# Fitting a minibinder to a DUF2004 protein

The starting design is a helical minibinder of 63 residues. It rests its first and third helices, and the loop leading into the third, against a DUF2004 domain-containing protein from Cyanobacteriota.

Target sequence: MTSTPNELARRTQVALEAIQDSTGTEAGKFGADLFVSHHLEEIDAAYWLERLGTGKPGSRQILGLLIPIFDSDQREDGDFETLDFTLPGDVSNYLLSVQFDDSGNVIAIYMES

Starting binder: SIREKMIELGIEYLEEAYEKGEIDEKTKNELIKYVKEEYAKEEQPSSKILQKVEKEVKRLANQ

Predicted complex (target, then binder):
Amino acid sequence: MTSTPNELARRTQVALEAIQDSTGTEAGKFGADLFVSHHLEEIDAAYWLERLGTGKPGSRQILGLLIPIFDSDQREDGDFETLDFTLPGDVSNYLLSVQFDDSGNVIAIYMES
Amino acid sequence: SIREKMIELGIEYLEEAYEKGEIDEKTKNELIKYVKEEYAKEEQPSSKILQKVEKEVKRLANQ
């Protein structure tokens, strides 16, 4: 049985991989691709240039910037049903959320405010 | 706004599902109404509403 920090790390990596794999597919239509298209419209090219070296990044580049948001109750309780991600630098009021089933498999990726 | 964008995506999805024969016109119109009503209630919109609609369309298409 894995410890809580090991399971959180595993799920974080699995979630980031699932987000990347969803882009450009039916699974990404109401999740990662929506997140990308919204933020390309709303965030200045200077942010993309500073962080990614281009003012016109692709979806995978943008999604590669995602950082997890953890709260202490989630870590302490070992409840990883939903993990939330956002862009660094406090430039977004939106999350990309990843939902897991009881077995630790990704079952949904959606955009939330 | 993101709320308007999510509504537009939902309507486009439902029109496509109707064109593919996955749902009939009555079901399309009912689900469009549902999308509009749910997003009118939400203080902080979520694309989870669109995923619920997609699940229902897939369920109906398999009947």
């Amino acid at each position: 049985m894995t410890s809580t920090p090991n399971e959180l790390a595993r799920r974080t990596q699995v979630a980031l991989e699932a987000i990347q794999d969803s882009t450009g597919t039916e699974a990404g239509k109401f999740g990662a691709d929506l997140f990308v298209s919204h933020h390309l419209e709303e965030i200045d090219a200077a942010y993309w240039l500073e962080r990614l070296g281009t003012g016109k990044p692709g979806s995978r580049q943008i999604l590669g910037l995602l950082i997890p948001i953890f709260d202490s109750d989630q870590r302490e309780d070992g409840d990883f049903e939903t993990l939330d991600f956002t862009l660094p630098g406090d430039v977004s009021n939106y999350l990309l959320s990843v939902q897991f089933d009881d077995s630790g498999n990704v079952i949904a990726i959606y955009m939330e405010s | 706004s993101i709320r308007e964008k999510m509504i537009e995506l939902g309507i486009e999805y439902l029109e496509e599902a109707y064109e593919k024969g996955e749902i009939d016109e009555k079901t399309k119109n009912e689900l469009i109404k549902y999308v509009k009503e749910e997003y009118a209630k939400e203080e902080q919109p979520s694309s989870k509403i669109l995923q619920k609609v997609e699940k229902e369309v897939k369920r109906l298409a398999n009947q």

On binder helix 1, I2, K5, M6 and L9 cover a patch formed by target L34, H38, E41, Y94 and M111. Binder Y13 and much of helix 3 gather around target F30, while binder P45 and S47 hydrogen-bond to target S113 and M111, respectively. All structures and binding effects here are computed estimates, untested by experiment.

Each mutant is compared with the reference, meaning the best design so far.

## 1. K to E at position 5

Binder K5 lies against target L34 and forms a salt bridge with E41. What's the verdict on reversing its charge?

Prediction: Neutral, with binding about unchanged. E5 sits near the like charge of target E41 but hydrogen-bonds to H38, which may compensate.

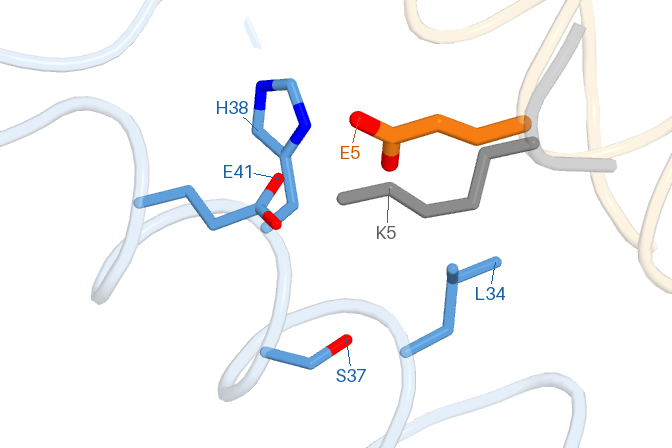
K to E at position 5, with the old side chain gray, the new one orange, and target L34, S37, H38 and E41 blue. In every panel, a dashed line is a polar contact in that particular model; a bond that most other predictions lack is treated as absent in the text.

## 2. M to F at position 6

Binder M6 rests on target L34 and M111. Imagine phenylalanine in its place: how would affinity compare?

Prediction: Lower than the reference. The mutant has no reliable modeled pose, so a poor fit for the rigid ring is only a guess.

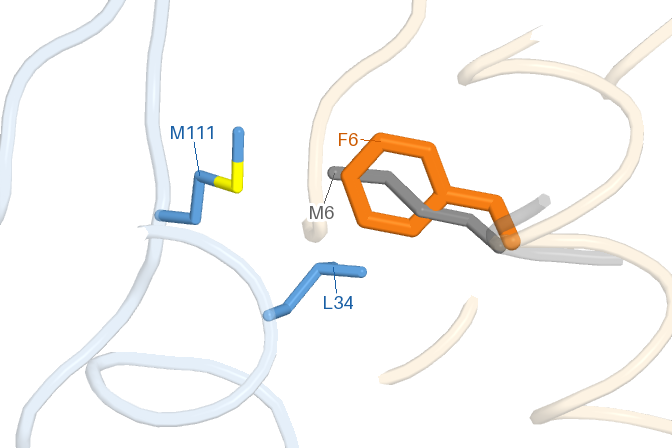
M to F at position 6, with target L34 and M111.

## 3. Y to F at position 13

Binder Y13, on helix 1, leans on target F30. Is removing its hydroxyl affinity-enhancing, affinity-reducing or neutral?

Prediction: Neutral. F13 keeps the contact, suggesting that the ring does the work.

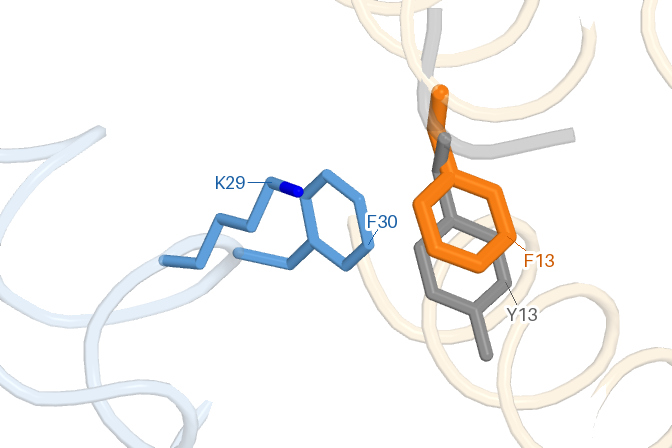
Y to F at position 13, with target K29 and F30.

## 4. K to R at position 5

Arginine keeps the positive charge that binder K5 offers target E41. A colleague expects weaker binding: do you agree?

Prediction: Yes, binding weakens. R5 retains lysine's contacts and adds a hydrogen bond to target S37. However, binder P45 switches its hydrogen bond from target S113 to Y94, and binder S47 loses its bond to target F30. The bulkier group may unsettle the wider interface.

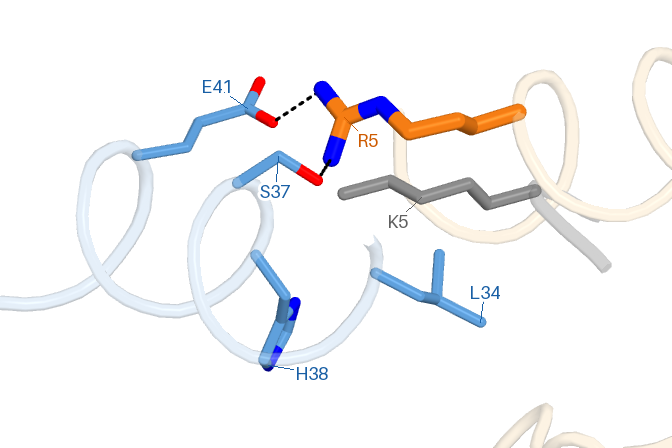
K to R at position 5, with target L34, S37, H38 and E41.

## 5. K to D at position 5

Binder K5 reaches both L34 and E41 on the target. What's the verdict on a short, acidic replacement?

Prediction: Unfavourable, with weaker binding. D5 brings negative charge near target E41 without the H38 hydrogen bond that glutamate makes, which may explain why the two acids differ.

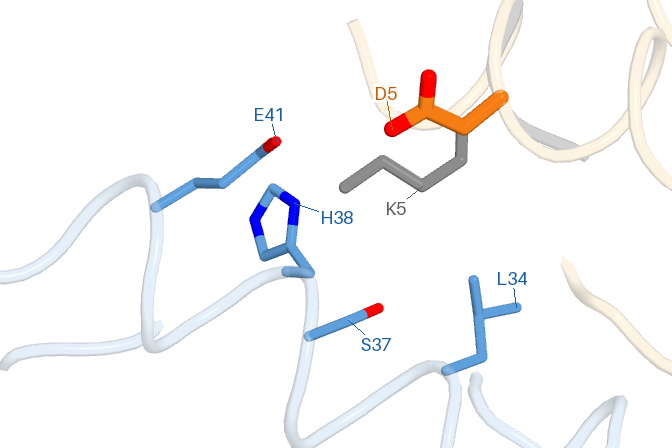
K to D at position 5, with target L34, S37, H38 and E41.

## 6. I to H at position 2

Binder I2 nestles against target H38, Y94 and M111. Picture histidine there: how would affinity compare?

Prediction: Lower than the reference. H2 touches and hydrogen-bonds to target Y94 but gives up the other partners. A polar ring may be a poor match for this largely nonpolar patch.

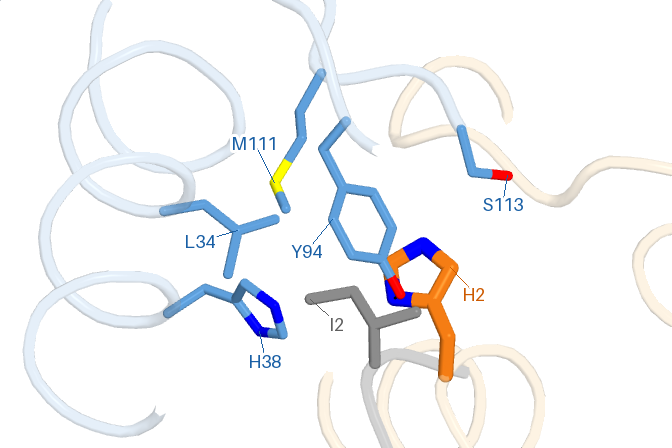
I to H at position 2, with target H38, Y94 and M111.

## 7. E to Q at position 54

Binder E54, on helix 3, lies against target F30 and close to the negative E26. How would you classify glutamine: enhancing, reducing or neutral?

Prediction: Affinity-enhancing. Q54 stays on target F30 and hydrogen-bonds to the E26 backbone. Replacing a repelling charge with a hydrogen-bond donor probably helps. This mutant becomes the reference.

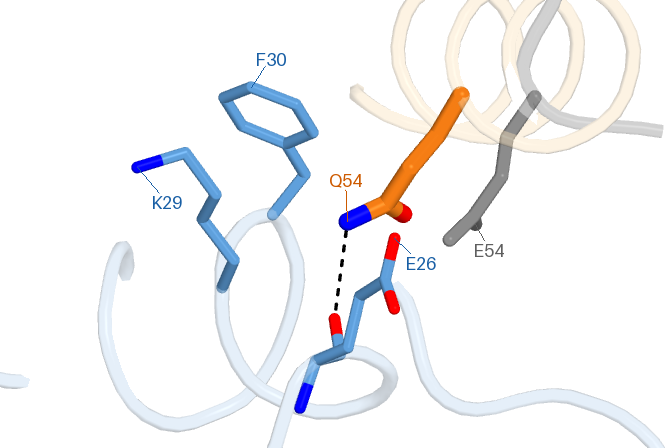
E to Q at position 54, with target E26, K29 and F30.

## 8. K to G at position 5

Binder K5 now hydrogen-bonds to target H38 and pairs with E41. What's the verdict on removing the side chain?

Prediction: Neutral, with similar binding. G5 makes no lasting contact, and packing is redistributed elsewhere. Lysine's bonds appear dispensable, though the reference keeps K5.

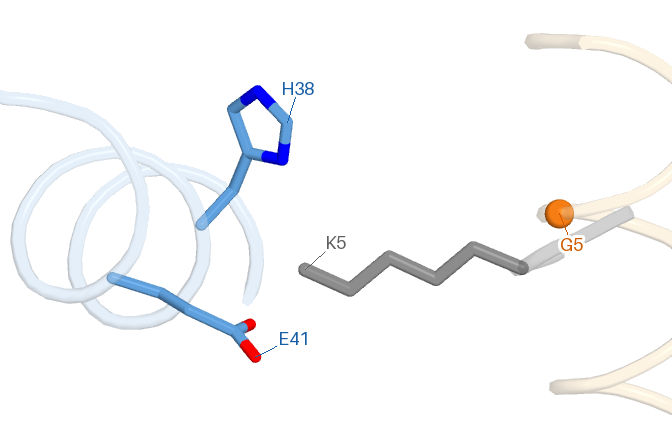
K to G at position 5, with target H38 and E41.

## 9. S to A at position 46

Binder S46, in the loop, only grazes target Y110, M111 and E112. Suppose it becomes alanine: how would affinity compare?

Prediction: Far lower. A46 has no stable contact, the binder shifts, and its P45 loses the hydrogen bonds to target S113. Serine often caps the start of a helix, so its hydroxyl may hold this junction in shape.

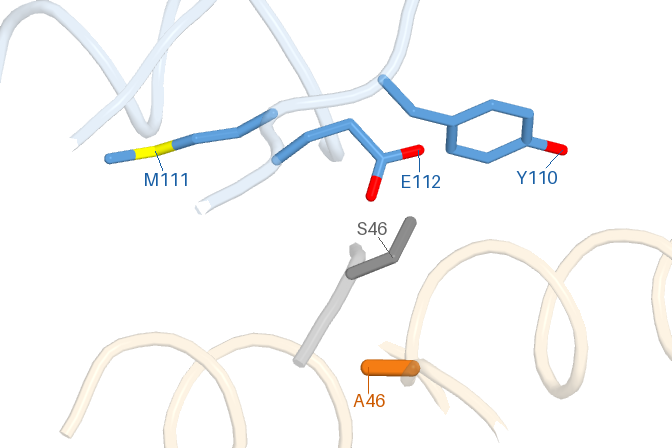
S to A at position 46, with target Y110, M111 and E112.

## 10. I to P at position 2

Binder I2, at the start of helix 1, touches target H38, Y94 and M111. Would you class proline as enhancing, reducing or neutral?

Prediction: Affinity-enhancing. P2 sits against target Y94 and S113, while binder K5 loses its salt bridge to target E41. Proline is well tolerated in a helix's first turn, and its rigidity may steady this end. The reference now carries P2 and Q54.

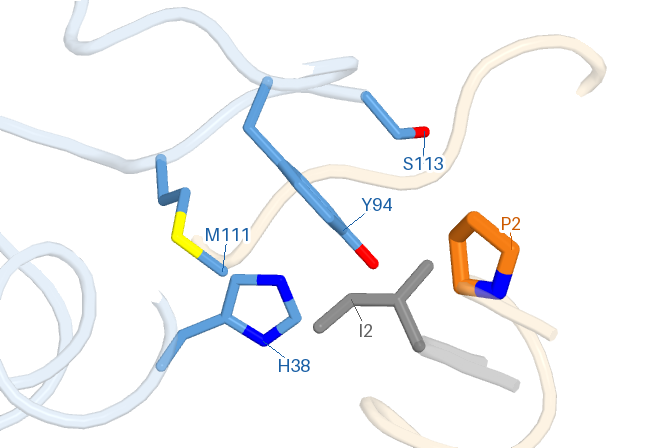
I to P at position 2, with target H38, Y94, M111 and S113.

## 11. M to F at position 6

In this reference, binder M6 only brushes target Y94 and M111. What's the verdict on phenylalanine now?

Prediction: Neutral, with little change in binding. F6 settles against both residues, perhaps offset by lost contacts with target Y110 and Q99. The same substitution fares worse in the starting design, so its surroundings seem to matter.

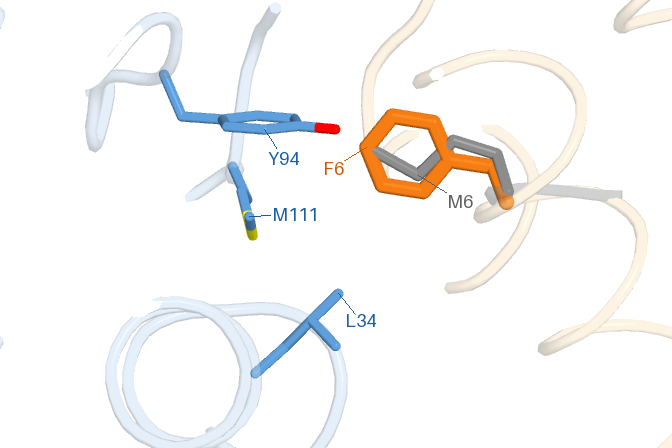
M to F at position 6, with target L34, Y94 and M111.

## 12. P to L at position 2

Binder P2 contacts target Y94 and S113. Is a colleague justified in expecting leucine to bind more poorly?

Prediction: Yes, affinity falls. L2 keeps only target Y94, and binder P45 loses its hydrogen bonds to target S113. Proline's compact ring may better accommodate the end of the target chain.

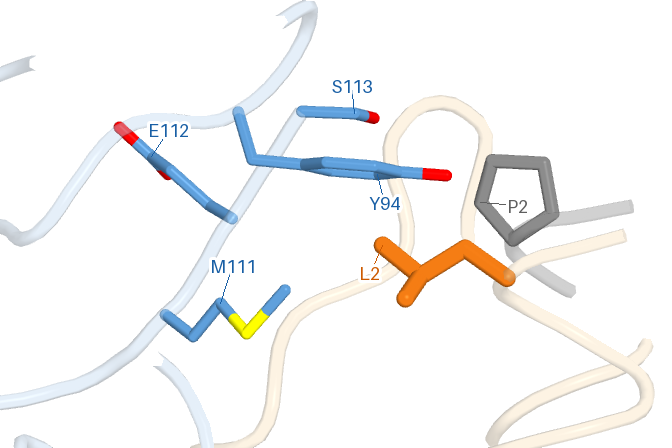
P to L at position 2, with target Y94, M111, E112 and S113.

## 13. Q to Y at position 51

Binder Q51, on helix 3, hydrogen-bonds to the backbone of target F30 and I109. Is tyrosine enhancing, reducing or neutral?

Prediction: Strongly affinity-reducing. Y51 loses those bonds and merely skims target F30, while links to target Q99 and E26 also disappear. The ring probably cannot bridge separate stretches of backbone as the amide does.

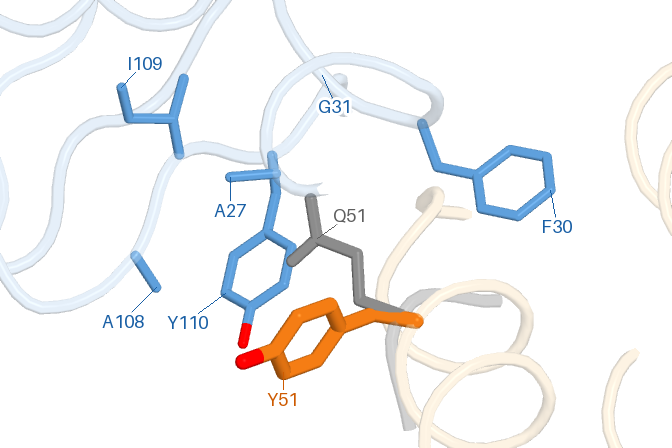
Q to Y at position 51, with target F30, G31, I109 and Y110.

## 14. L to H at position 9

Binder L9, on helix 1, rests on target L34. What's the verdict on histidine?

Prediction: Neutral, with comparable binding. H9 still covers target L34, which may be enough, although binder K5 loses touch with target H38.

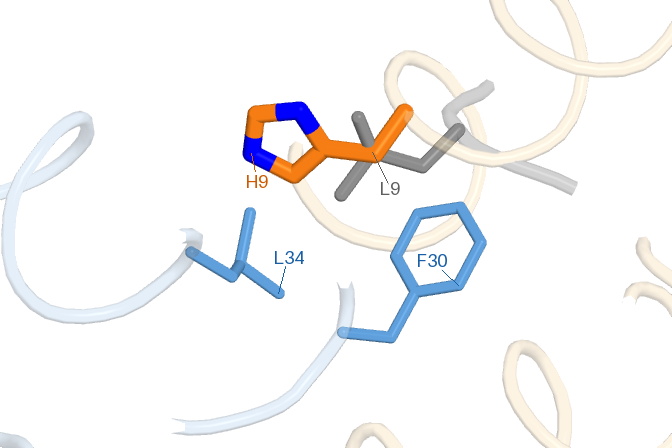
L to H at position 9, with target F30 and L34.

## 15. L to V at position 50

Binder L50, on helix 3, presses against target F30. Imagine the smaller valine: how would affinity compare?

Prediction: Lower than the reference. V50 still touches target F30, so the contacts alone don't explain the loss. Valine's shorter reach or lower helix preference may contribute.

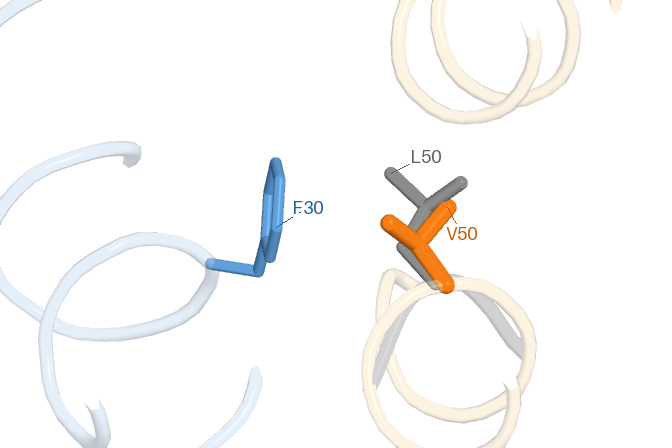
L to V at position 50, with target F30.

## 16. L to Y at position 9

Binder L9 offers target L34 a purely nonpolar contact. How would you classify tyrosine's effect on affinity?

Prediction: Affinity-enhancing. Y9 keeps target L34 and hydrogen-bonds to H38, a combination that neither leucine nor histidine achieves and that likely explains the gain. Binder K5 leaves target H38 for a salt bridge with E42, and binder M6 regains target M111. Y9 joins the reference.

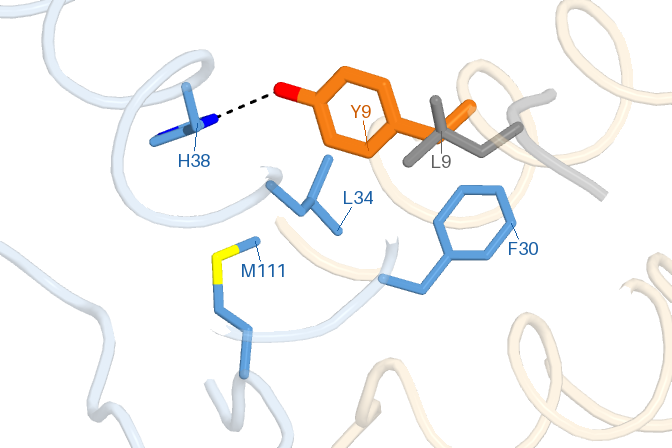
L to Y at position 9, with target F30, L34, H38 and M111.

## 17. S to P at position 46

Binder S46 now lies against target Y110 and E112. A colleague thinks proline would weaken binding: is that so?

Prediction: Yes, and by a large margin. P46 scarcely reaches target S113, the binder moves, and its P45 loses the hydrogen bonds to that residue. As with alanine, the missing hydroxyl may leave the loop poorly positioned.

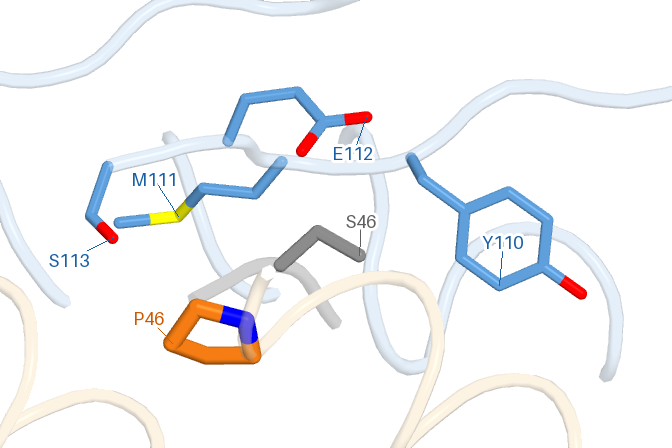
S to P at position 46, with target Y110, M111, E112 and S113.

## 18. P to I at position 2

Binder P2 still meets target Y94 and S113. What's the verdict on restoring the original isoleucine?

Prediction: Very unfavourable, with much weaker binding. I2 touches the same residues, so the contacts offer no explanation. A role for proline's rigid backbone would fit all the substitutions here.

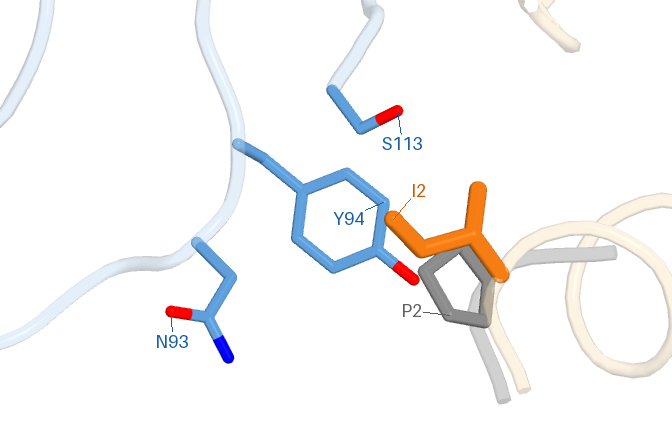
P to I at position 2, with target N93, Y94 and S113.

## 19. Q to Y at position 54

Binder Q54 hydrogen-bonds to target E26 and lies along K29 and F30. With tyrosine there instead, how would affinity compare?

Prediction: Roughly unchanged. Y54 trades the hydrogen bonds for packing against target E26 and keeps the other contacts. Being uncharged may matter more here than any particular bond. Q54 stays.

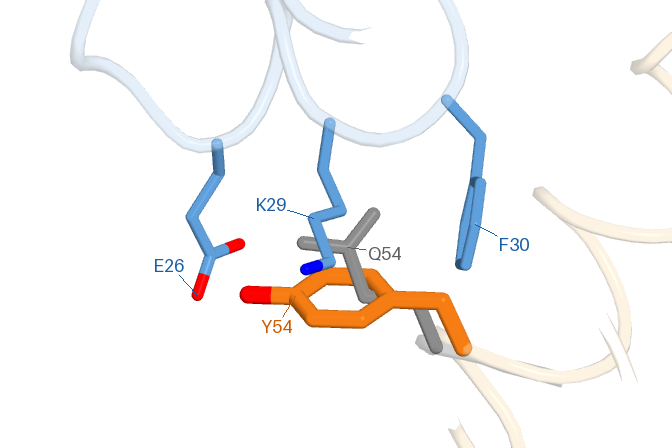
Q to Y at position 54, with target E26, K29 and F30.

## What this target wants from a binder

The best design combines I to P at position 2, L to Y at position 9 and E to Q at position 54. It is predicted to bind far better than the start, and its interface is modeled with confidence.

Final binder: SPREKMIEYGIEYLEEAYEKGEIDEKTKNELIKYVKEEYAKEEQPSSKILQKVQKEVKRLANQ

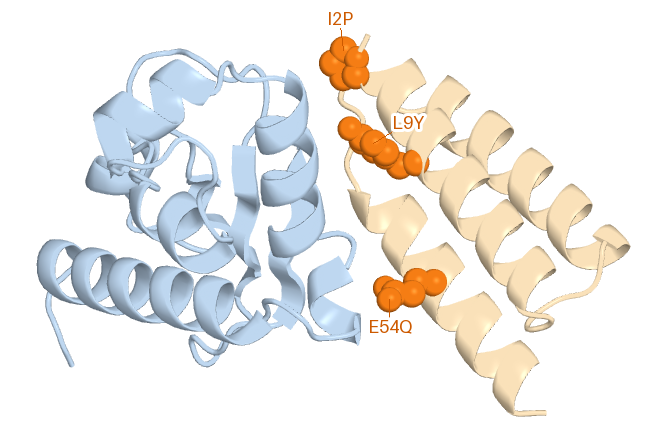
The final complex, with the target pale blue, the binder pale orange and the substituted side chains as orange spheres.

The predictions favor surrounding target F30 with an aromatic ring at binder position 13, leucine at 50 and an uncharged residue at 54. They also favor hydrogen bonds to the target backbone, supplied by binder P45, S47 and Q51, with serine at 46 apparently supporting the loop. Positions 45 and 47 are never varied, so their importance is inferred from contacts.

On helix 1, the models prefer proline at position 2 against target Y94 and S113, and tyrosine at 9 spanning target L34 and H38. Binder position 5 seems not to need its salt bridge, and phenylalanine at 6 brings no predicted gain.

The predictions argue against histidine, leucine or isoleucine at binder position 2, arginine or aspartate at 5, alanine or proline at 46, valine at 50, tyrosine at 51, and a negative charge at 54 beside target E26.